Side-chain swaps in a nanobody against a PA2169 family protein

The target was a PA2169 family four-helix-bundle protein from Methylococcaceae.

Target sequence: MTNEETISVLNDLIEVSKDGEREFHDCAEEVTDPELLNFFTKTSQRCAEGAAMLQEQVRRLGGEPETEGSFSGAAHRMWVNLKSAVTGADKTSILKECERGEQHAVEAYEKALQEDLPPDVREMVEMQHNGVIANMERVHTLLQGQMQQ

Starting nanobody, numbered sequentially along the chain: QVQLVETGGGLVQPGGSLRLSCTASGFFFELYSMNWVRQAPGKGLEWLSGITGYAGITYYADSVKGRFTISRDNAKNTLYLQMNSLQPDDTAVYFCAKSRSSAAPGLDGLSGIDYWGQGTQVTVSS

The two are predicted to dock like this:
């Protein structure tokens, strides 16, 4: 892959990560459930750290890293739904919207890893992808607990 | 506990078709890449095909590309392999295998696989 093609893939992931950082941060400020507060806070921090690592790689490739989130209507609707569910304080609805939002991140990483990325870039993207999967497992486990109540 | 159970093996004539199924339990199936791997008599393990969880991106070894089709049904926790134009050298035990991540399957060979099924025998003979 050319540097320009690699930068484009990384910038798509930066947009997803910046969306997650902002939206989970905002949700953490509004939620009262201690388990959700911890999850949102840690997830926002992981998104921020992931974005920073991706931005560093874009700069090393000679590109201009994205600094803002996605402007996609579908991605924006997913995050708006999460914020509405948090306001309603229904833990099951909040977790379902978390699942929907994190599924978007998982899909973005799956698509990025379809590309023939340089080995060092691929290793970093795989590490971040594993982190998103771990978050998704946490969401599914929490949802499973809610469905059994 | 992770379980992978393959079905659909059997005896088939050359040129024939089989569809293998693998039912998964004990993990969130949709989060992980899934694989088909085979072992012919007296041979090592050969990775054949893989598929990512959500996006469903498929990968094939050159030896089966165009003849085999991998698919998954996340609602049924089931992985499939459609095998067409089977030849005697396709005779093997076929394994369903779970990747430890949703990374692109097959790039690290078999090292990315953490759980295996017991396998199902496919025999291609006249």
């Amino acid at each position: 892959m050319t540097n320009e093609e690699t930068i484009s893939v990384l910038n798509d992931l930066i947009e997803v990560s910046k969306d997650g950082e902002r939206e989970f941060h905002d949700c953490a400020e509004e939620v009262t459930d201690p388990e959700l507060l911890n999850f949102f806070t840690k997830t926002s921090q992981r998104c921020a750290e992931g974005a920073a690592m991706l931005q560093e790689q874009v700069r090393r490739l000679g590109g201009e890293p994205e600094t803002e989130g996605s402007f996609s209507g579908a991605a924006h609707r997913m995050w708006v739904n999460l914020k509405s569910a948090v306001t309603g304080a229904d833990k099951t609805s909040i977790l379902k919207e978390c699942e929907r939002g994190e599924q978007h991140a998982v899909e973005a990483y799956e698509k990025a890893l379809q590309e023939d990325l340089p080995p060092d870039v691929r290793e970093m993207v795989e590490m971040q992808h594993n982190g998103v999967i771990a978050n998704m497992e946490r969401v599914h486990t929490l949802l499973q607990g809610q469905m059994q109540q | 506990q992770v379980q992978l159970v393959e079905t659909g093996g059997g005896l088939v004539q050359p040129g024939g078709s089989l569809r293998l199924s693998c039912t998964a339990s004990g993990f969130f199936f949709e989060l992980y890449s899934m694989n088909w791997v085979r072992q012919a008599p007296g041979k090592g393990l050969e990775w054949l095909s893989g598929i990512t969880g959500y996006a469903g991106i498929t990968y094939y070894a050159d030896s089966v590309k165009g003849r085999f089709t991998i698919s998954r049904d996340n609602a049924k926790n089931t992985l499939y392999l459609q095998m067409n134009s089977l030849q005697p050298d396709d005779t093997a035990v076929y394994f369903c295998a779970k990747s430890r991540s949703s990374a692109a399957p097959g790039l690290d060979g078999l090292s990315g696989i953490d759980y295996w099924g017991q396998g199902t025998q496919v025999t291609v003979s006249s």

Nothing here was measured: the structures were predicted, and every binding outcome was computed from their interfaces.

The first mutant combined L31G in the nanobody's CDR1 with G53I in CDR2. L31 had rested against target M136, E137 and H140, while G53 had grazed target E110. Predicted binding was weaker than for the starting design, which remained the reference. The mutant could not be placed with confidence; lost leucine packing or crowding at position 53 may have been responsible.

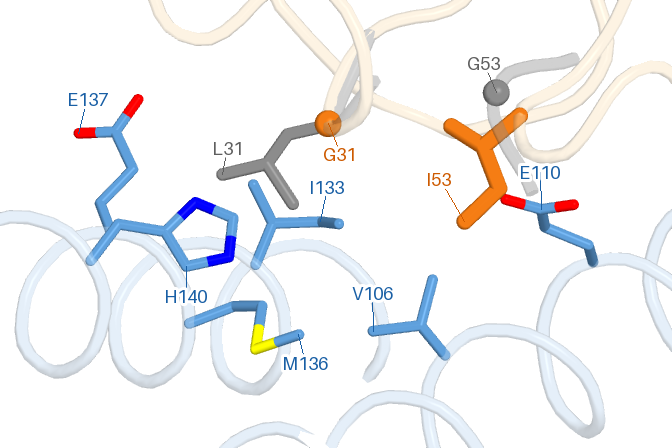
L31G and G53I laid onto the earlier pose, with old side chains gray, new ones orange, and target V106, E110, I133, M136, E137 and H140 blue. These views use one predicted model apiece and draw its polar contacts as dashes; a bond that most other predictions lack is treated as absent in the text.

Next came E30M with S101P. E30 had hydrogen-bonded to target H140 and lain near the like-charged target E99, while S101 in CDR3 had brushed target N130. Predicted affinity rose, and this became the reference. The pose shifted: M30 lightly touched target Q103, E110 and M136, P101 stayed by N130, and binder T52 and Y59 reached target Q114. Relief of charge repulsion was a plausible reason, though proline may also have stiffened CDR3.

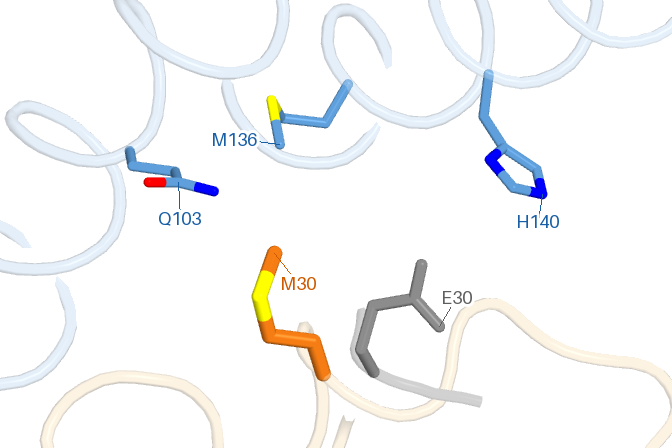
E30M with target Q103, M136 and H140.

Y59R replaced a CDR2 tyrosine that had hydrogen-bonded to target Q114. The mutant came out ahead in the prediction and was carried forward. R59 only skimmed Q114, but binder L31 gained packing against target E137, and binder Y54 against target V106 and M136. The arginine's own contacts did not explain the gain.

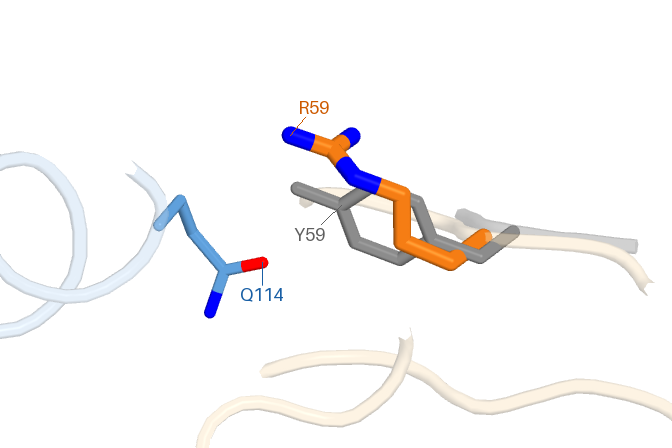
Y59R beside target Q114.

L31I was paired with S102Y. L31 had lain against target V106, M136 and E137, and S102 had hydrogen-bonded to target H129, N130 and the backbone of E126. Predicted affinity fell sharply, and no reliable pose emerged. Tyrosine was perhaps too large for the serine's polar site, although the branched isoleucine could have contributed.

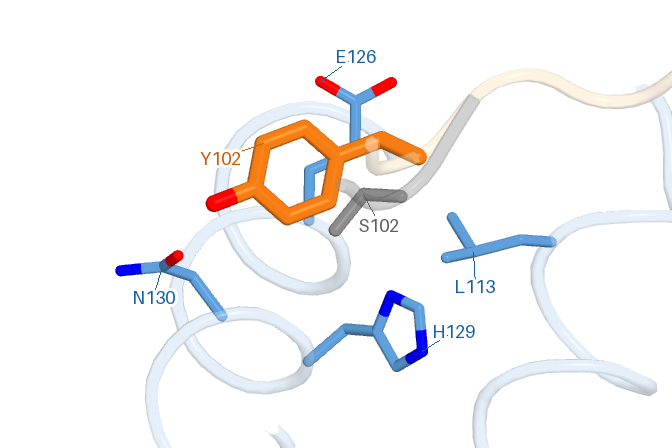
S102Y among target L113, E126, H129 and N130.

R59T and A104R changed two neighbors of target Q114, which R59 had grazed and A104 had packed against. The modelled interface deteriorated greatly. T59 made no lasting contact, R104 pressed against target R122, and binder T52 and A55 lost packing. Repulsion between the arginines seemed likely, but its effect could not be separated from that of R59T.

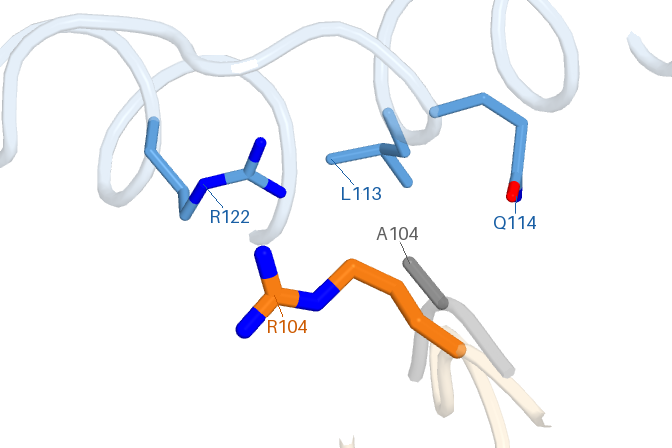
A104R with target L113, Q114 and R122.

F28L and Y54I exchanged two aromatic residues for aliphatic ones. F28 had covered target M136, E137 and H140, and Y54 had covered target Q103, V106, E107 and M136. This mutant was expected to be a stronger binder and became the reference. Both new residues gave up M136 but kept their other partners, and binder M30 settled against target E99 and Q103. The smaller side chains may have seated the loops better, outweighing losses that included a salt bridge from binder D108 to target R122.

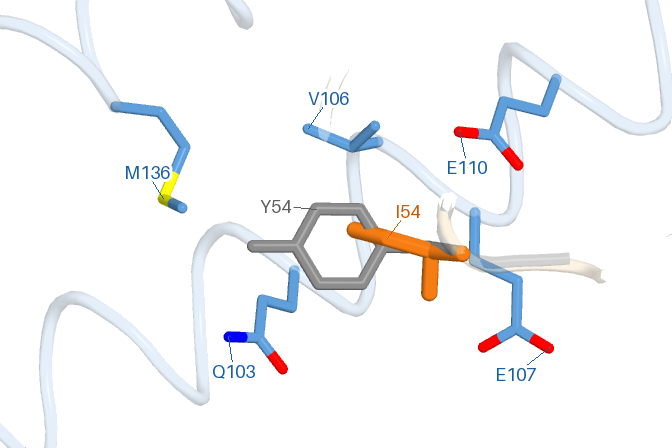
Y54I with target Q103, V106, E107, E110 and M136.

G53A and I54G altered adjacent residues whose backbones had hydrogen-bonded to target E110; I54 had also packed against target Q103, V106 and E107. Predicted binding was much weaker. Both backbone bonds survived, but G54 made only glancing contacts, and binder M30, L31 and T52 each lost packing. The backbone bonds apparently needed the support of a side chain at 54, though the added methyl at 53 may also have hurt.

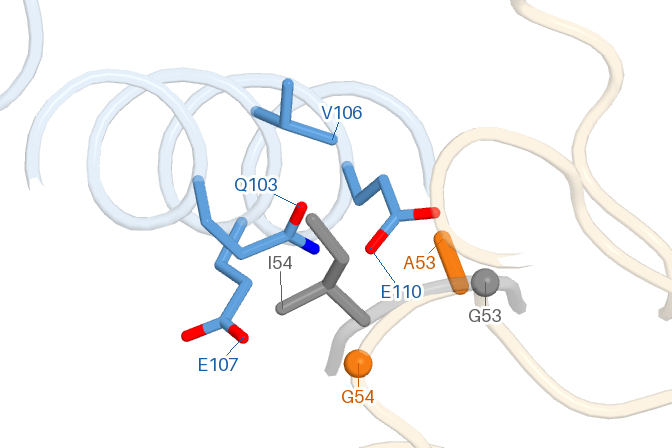
I54G and G53A with target Q103, V106, E107 and E110.

G53N changed only the glycine whose backbone had bonded to target E110. The mutant came out far behind in the prediction and had no dependable pose. This suggested that the turn needed either the small size of glycine or its unusual backbone freedom.

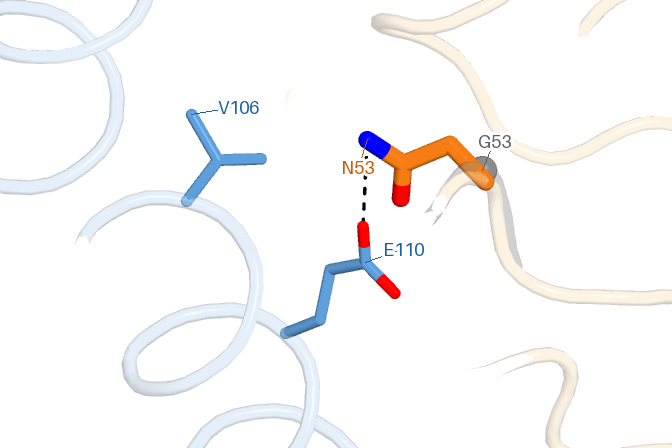
G53N near target V106 and E110.

R59Y and S102G replaced the arginine at the edge of target Q114 and the serine bonded to target E126, H129 and N130. Predicted affinity dropped steeply. Y59 bonded to Q114 again, but binder I57 lost its hold on target K111 and Q114, and G102 kept none of the serine's hydrogen bonds. Both loops had probably loosened.

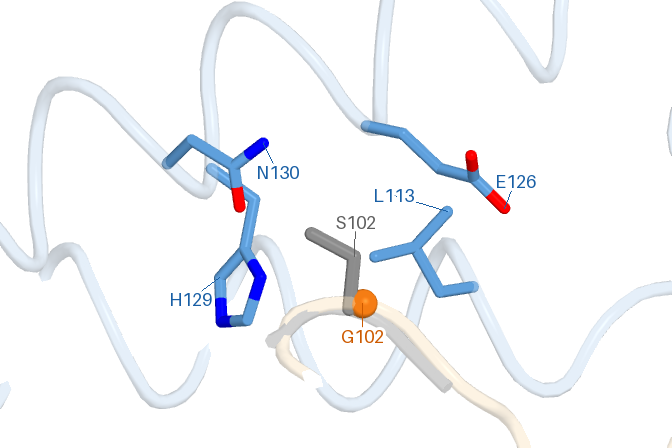
S102G, from the pair with R59Y, with target L113, E126, H129 and N130.

S102G was then made alone, removing the side chain that had faced target E126, H129 and N130. It was expected to be a weaker binder. G102 managed only a backbone bond to H129, which pointed to the serine hydroxyl as an anchor. The loss was milder than with R59Y included, consistent with the earlier preference for arginine at 59.

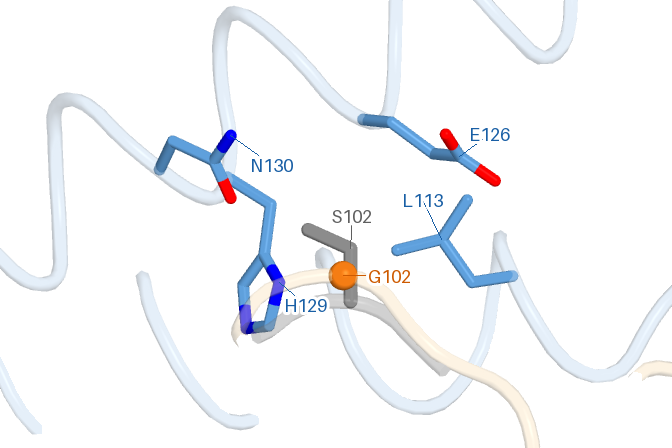
S102G alone, with target L113, E126, H129 and N130.

P101L and L107V involved two lightly engaged CDR3 residues, P101 near target N130 and I133, and L107 near target L113, Q114, E115 and R122. The modelled interface deteriorated. L101 packed against N130 and I133, V107 remained peripheral, and binder M30 came off target E99. The added packing may have disturbed CDR1, but the contacts offered no clear explanation.

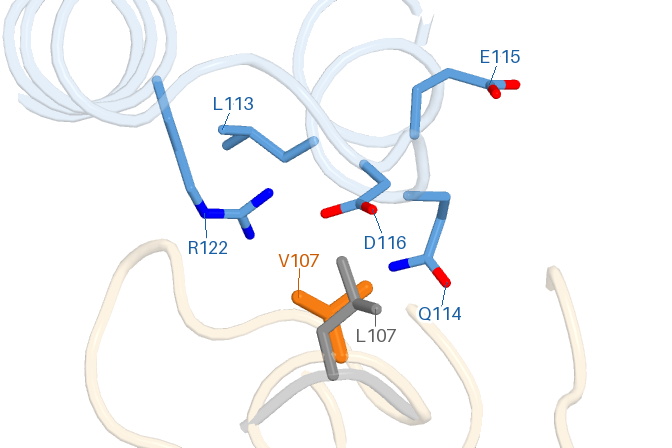
L107V with target L113, Q114, E115, D116 and R122.

A55Y enlarged a CDR2 alanine that had leaned on target K111 and bonded through its backbone to target E110. A large fall in predicted affinity followed. Y55 kept the bond but lay against target E107 and E110, while binder I57 lost target K111 and binder M30 lost target Q103. The ring probably displaced its neighbors from their seats.

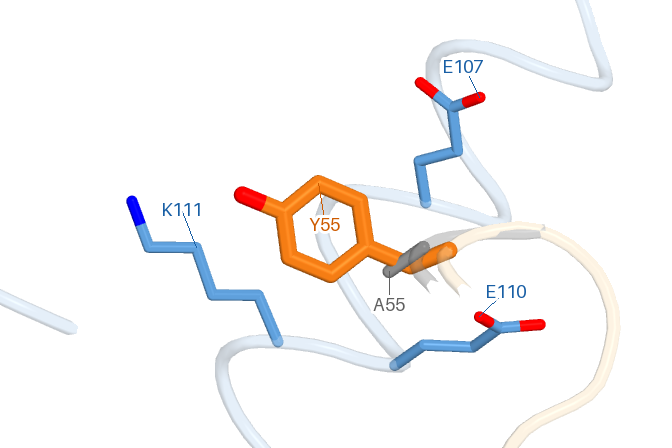
A55Y with target E107, E110 and K111.

G53N was combined with R59T, at positions that had bonded to target E110 and brushed target Q114, respectively. Predicted binding was far weaker, and the nanobody's placement was uncertain. G53N alone had done the same, so the pair revealed little about threonine at 59.

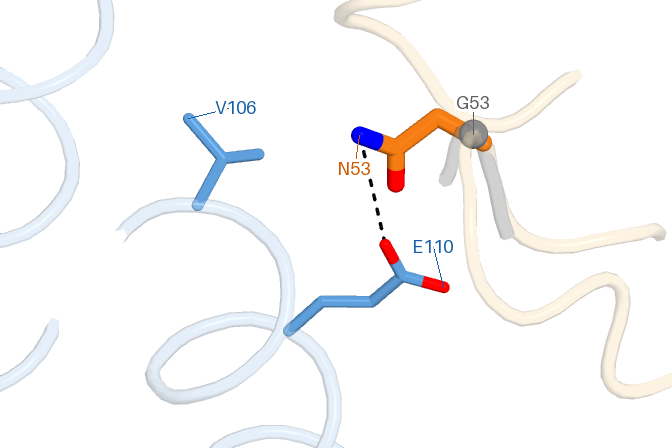
G53N, from the pair with R59T, near target V106 and E110.

Y32K and S102T changed two hydrogen-bonding residues: Y32 had reached target E137, and S102 target E126, H129 and N130. The mutant came out behind in the prediction. K32 formed no salt bridge and only grazed target I133 and E137, while T102 rested on E126 without the serine's bonds. Threonine's methyl may have misaligned its hydroxyl, though either swap could have caused the decline.

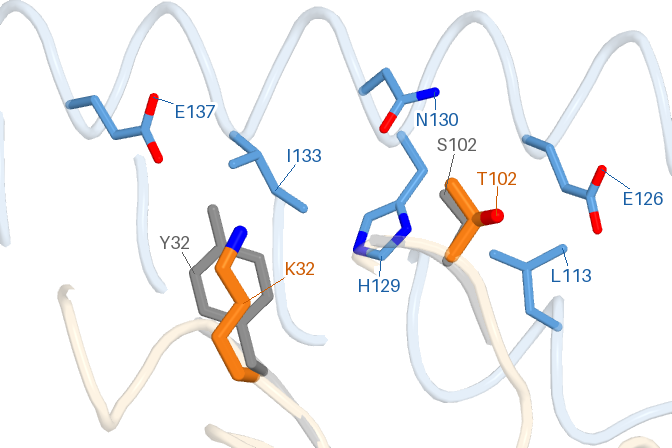
S102T and Y32K with target L113, E126, H129, N130, I133 and E137.

Y32N came with P101I, replacing the tyrosine bonded to target E137 and the proline beside target N130 and I133. Predicted affinity was essentially unchanged, and the reference was retained. N32 had no stable partner and binder S102 lost its bond to N130, but binder I101 and L31 both packed against I133. Either the lost bonds mattered little or the hydrophobic contact made up for them.

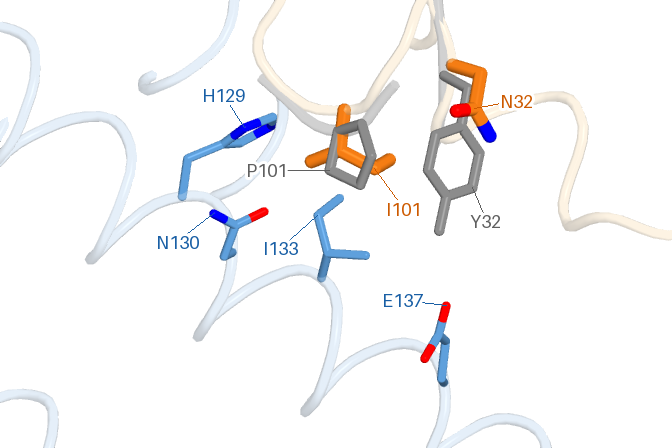
P101I and Y32N with target H129, N130, I133 and E137.

I54Y and P101S restored two starting residues. I54 had sat against target Q103, V106 and E107, and P101 had skimmed target N130 and I133. The modelled interface deteriorated markedly. Y54 kept the isoleucine's partners and S101 stayed marginal, yet binder M30 lost its packing and binder G53 its bond to target E110. The bulkier ring, a more flexible CDR3, or both may have unsettled the fit.

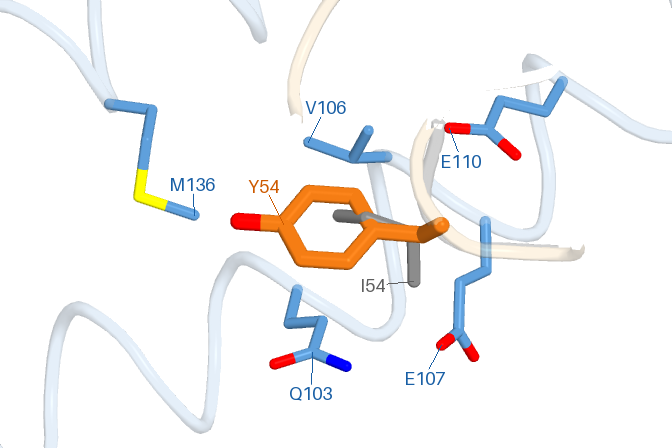
I54Y with target Q103, V106, E107, E110 and M136.

G56N added a side chain to a CDR2 glycine that had only just reached target E110. The prediction put it about level with the reference, which stayed in place. N56 made no persistent contact, so it probably pointed toward solvent.

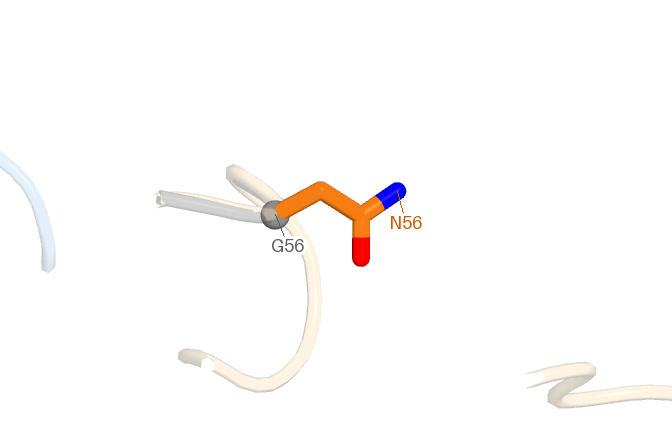
G56N, with no target residue close enough to be drawn.

S102G was paired with L107E. S102 had bonded to target E126, H129 and N130, and L107 had lightly touched target L113, Q114, E115 and R122. This mutant was expected to be a much weaker binder. G102 made no hydrogen bonds, binder E107 approached R122 without forming a salt bridge, and binder T52 came off Q114. The fall exceeded that for S102G alone, suggesting an added cost for an unpaired charge at 107.

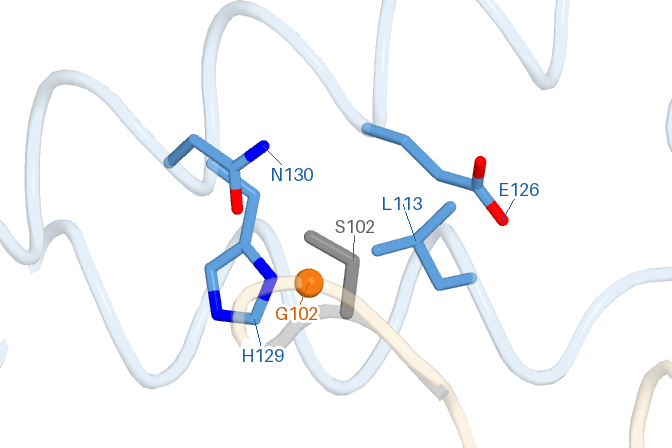
S102G, from the pair with L107E, with target L113, E126, H129 and N130.

The best design overall carried F28L, E30M, Y54I, Y59R and S101P. Its interface was modelled with confidence, and its predicted binding was far stronger than that of the start.

Final nanobody: QVQLVETGGGLVQPGGSLRLSCTASGFLFMLYSMNWVRQAPGKGLEWLSGITGIAGITRYADSVKGRFTISRDNAKNTLYLQMNSLQPDDTAVYFCAKSRPSAAPGLDGLSGIDYWGQGTQVTVSS

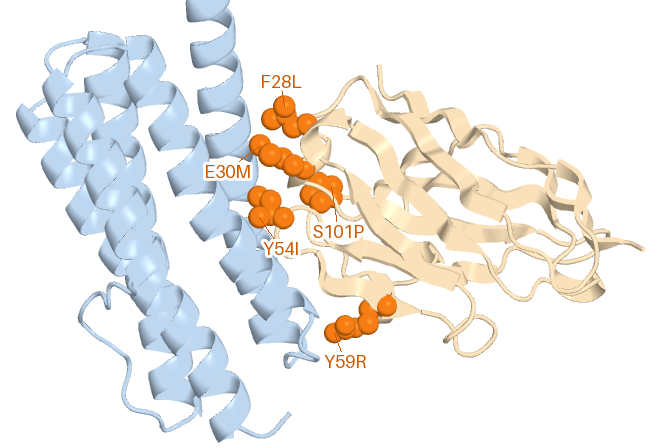
The whole final complex, with the target pale blue, the binder pale orange and side chains that differ from the start as orange spheres.

Against this target, the predictions favored medium-sized hydrophobic residues in CDR1: L28 on target E137 and H140, M30 on target E99 and Q103, and L31 on target V106 and M136. In CDR2 they favored a compact turn of G53, I54 and A55, whose backbone held target E110 while the isoleucine covered target Q103, V106 and E107. Binder T52 and I57 flanked the turn at target Q114, and arginine was preferred to tyrosine at 59. In CDR3 they favored serine at 102, bonded to target E126, H129 and N130, alongside P101 and a small A104.

The changes to avoid, by these predictions, were a side chain at binder position 53, bulk at 55 and loss of the serine at 102. Paired swaps also argued, less firmly, against glycine at 31 or 54, glutamate at 107, and like charges beside target E99 or R122. Asparagine was tolerated at 56, and at 32 when accompanied by P101I.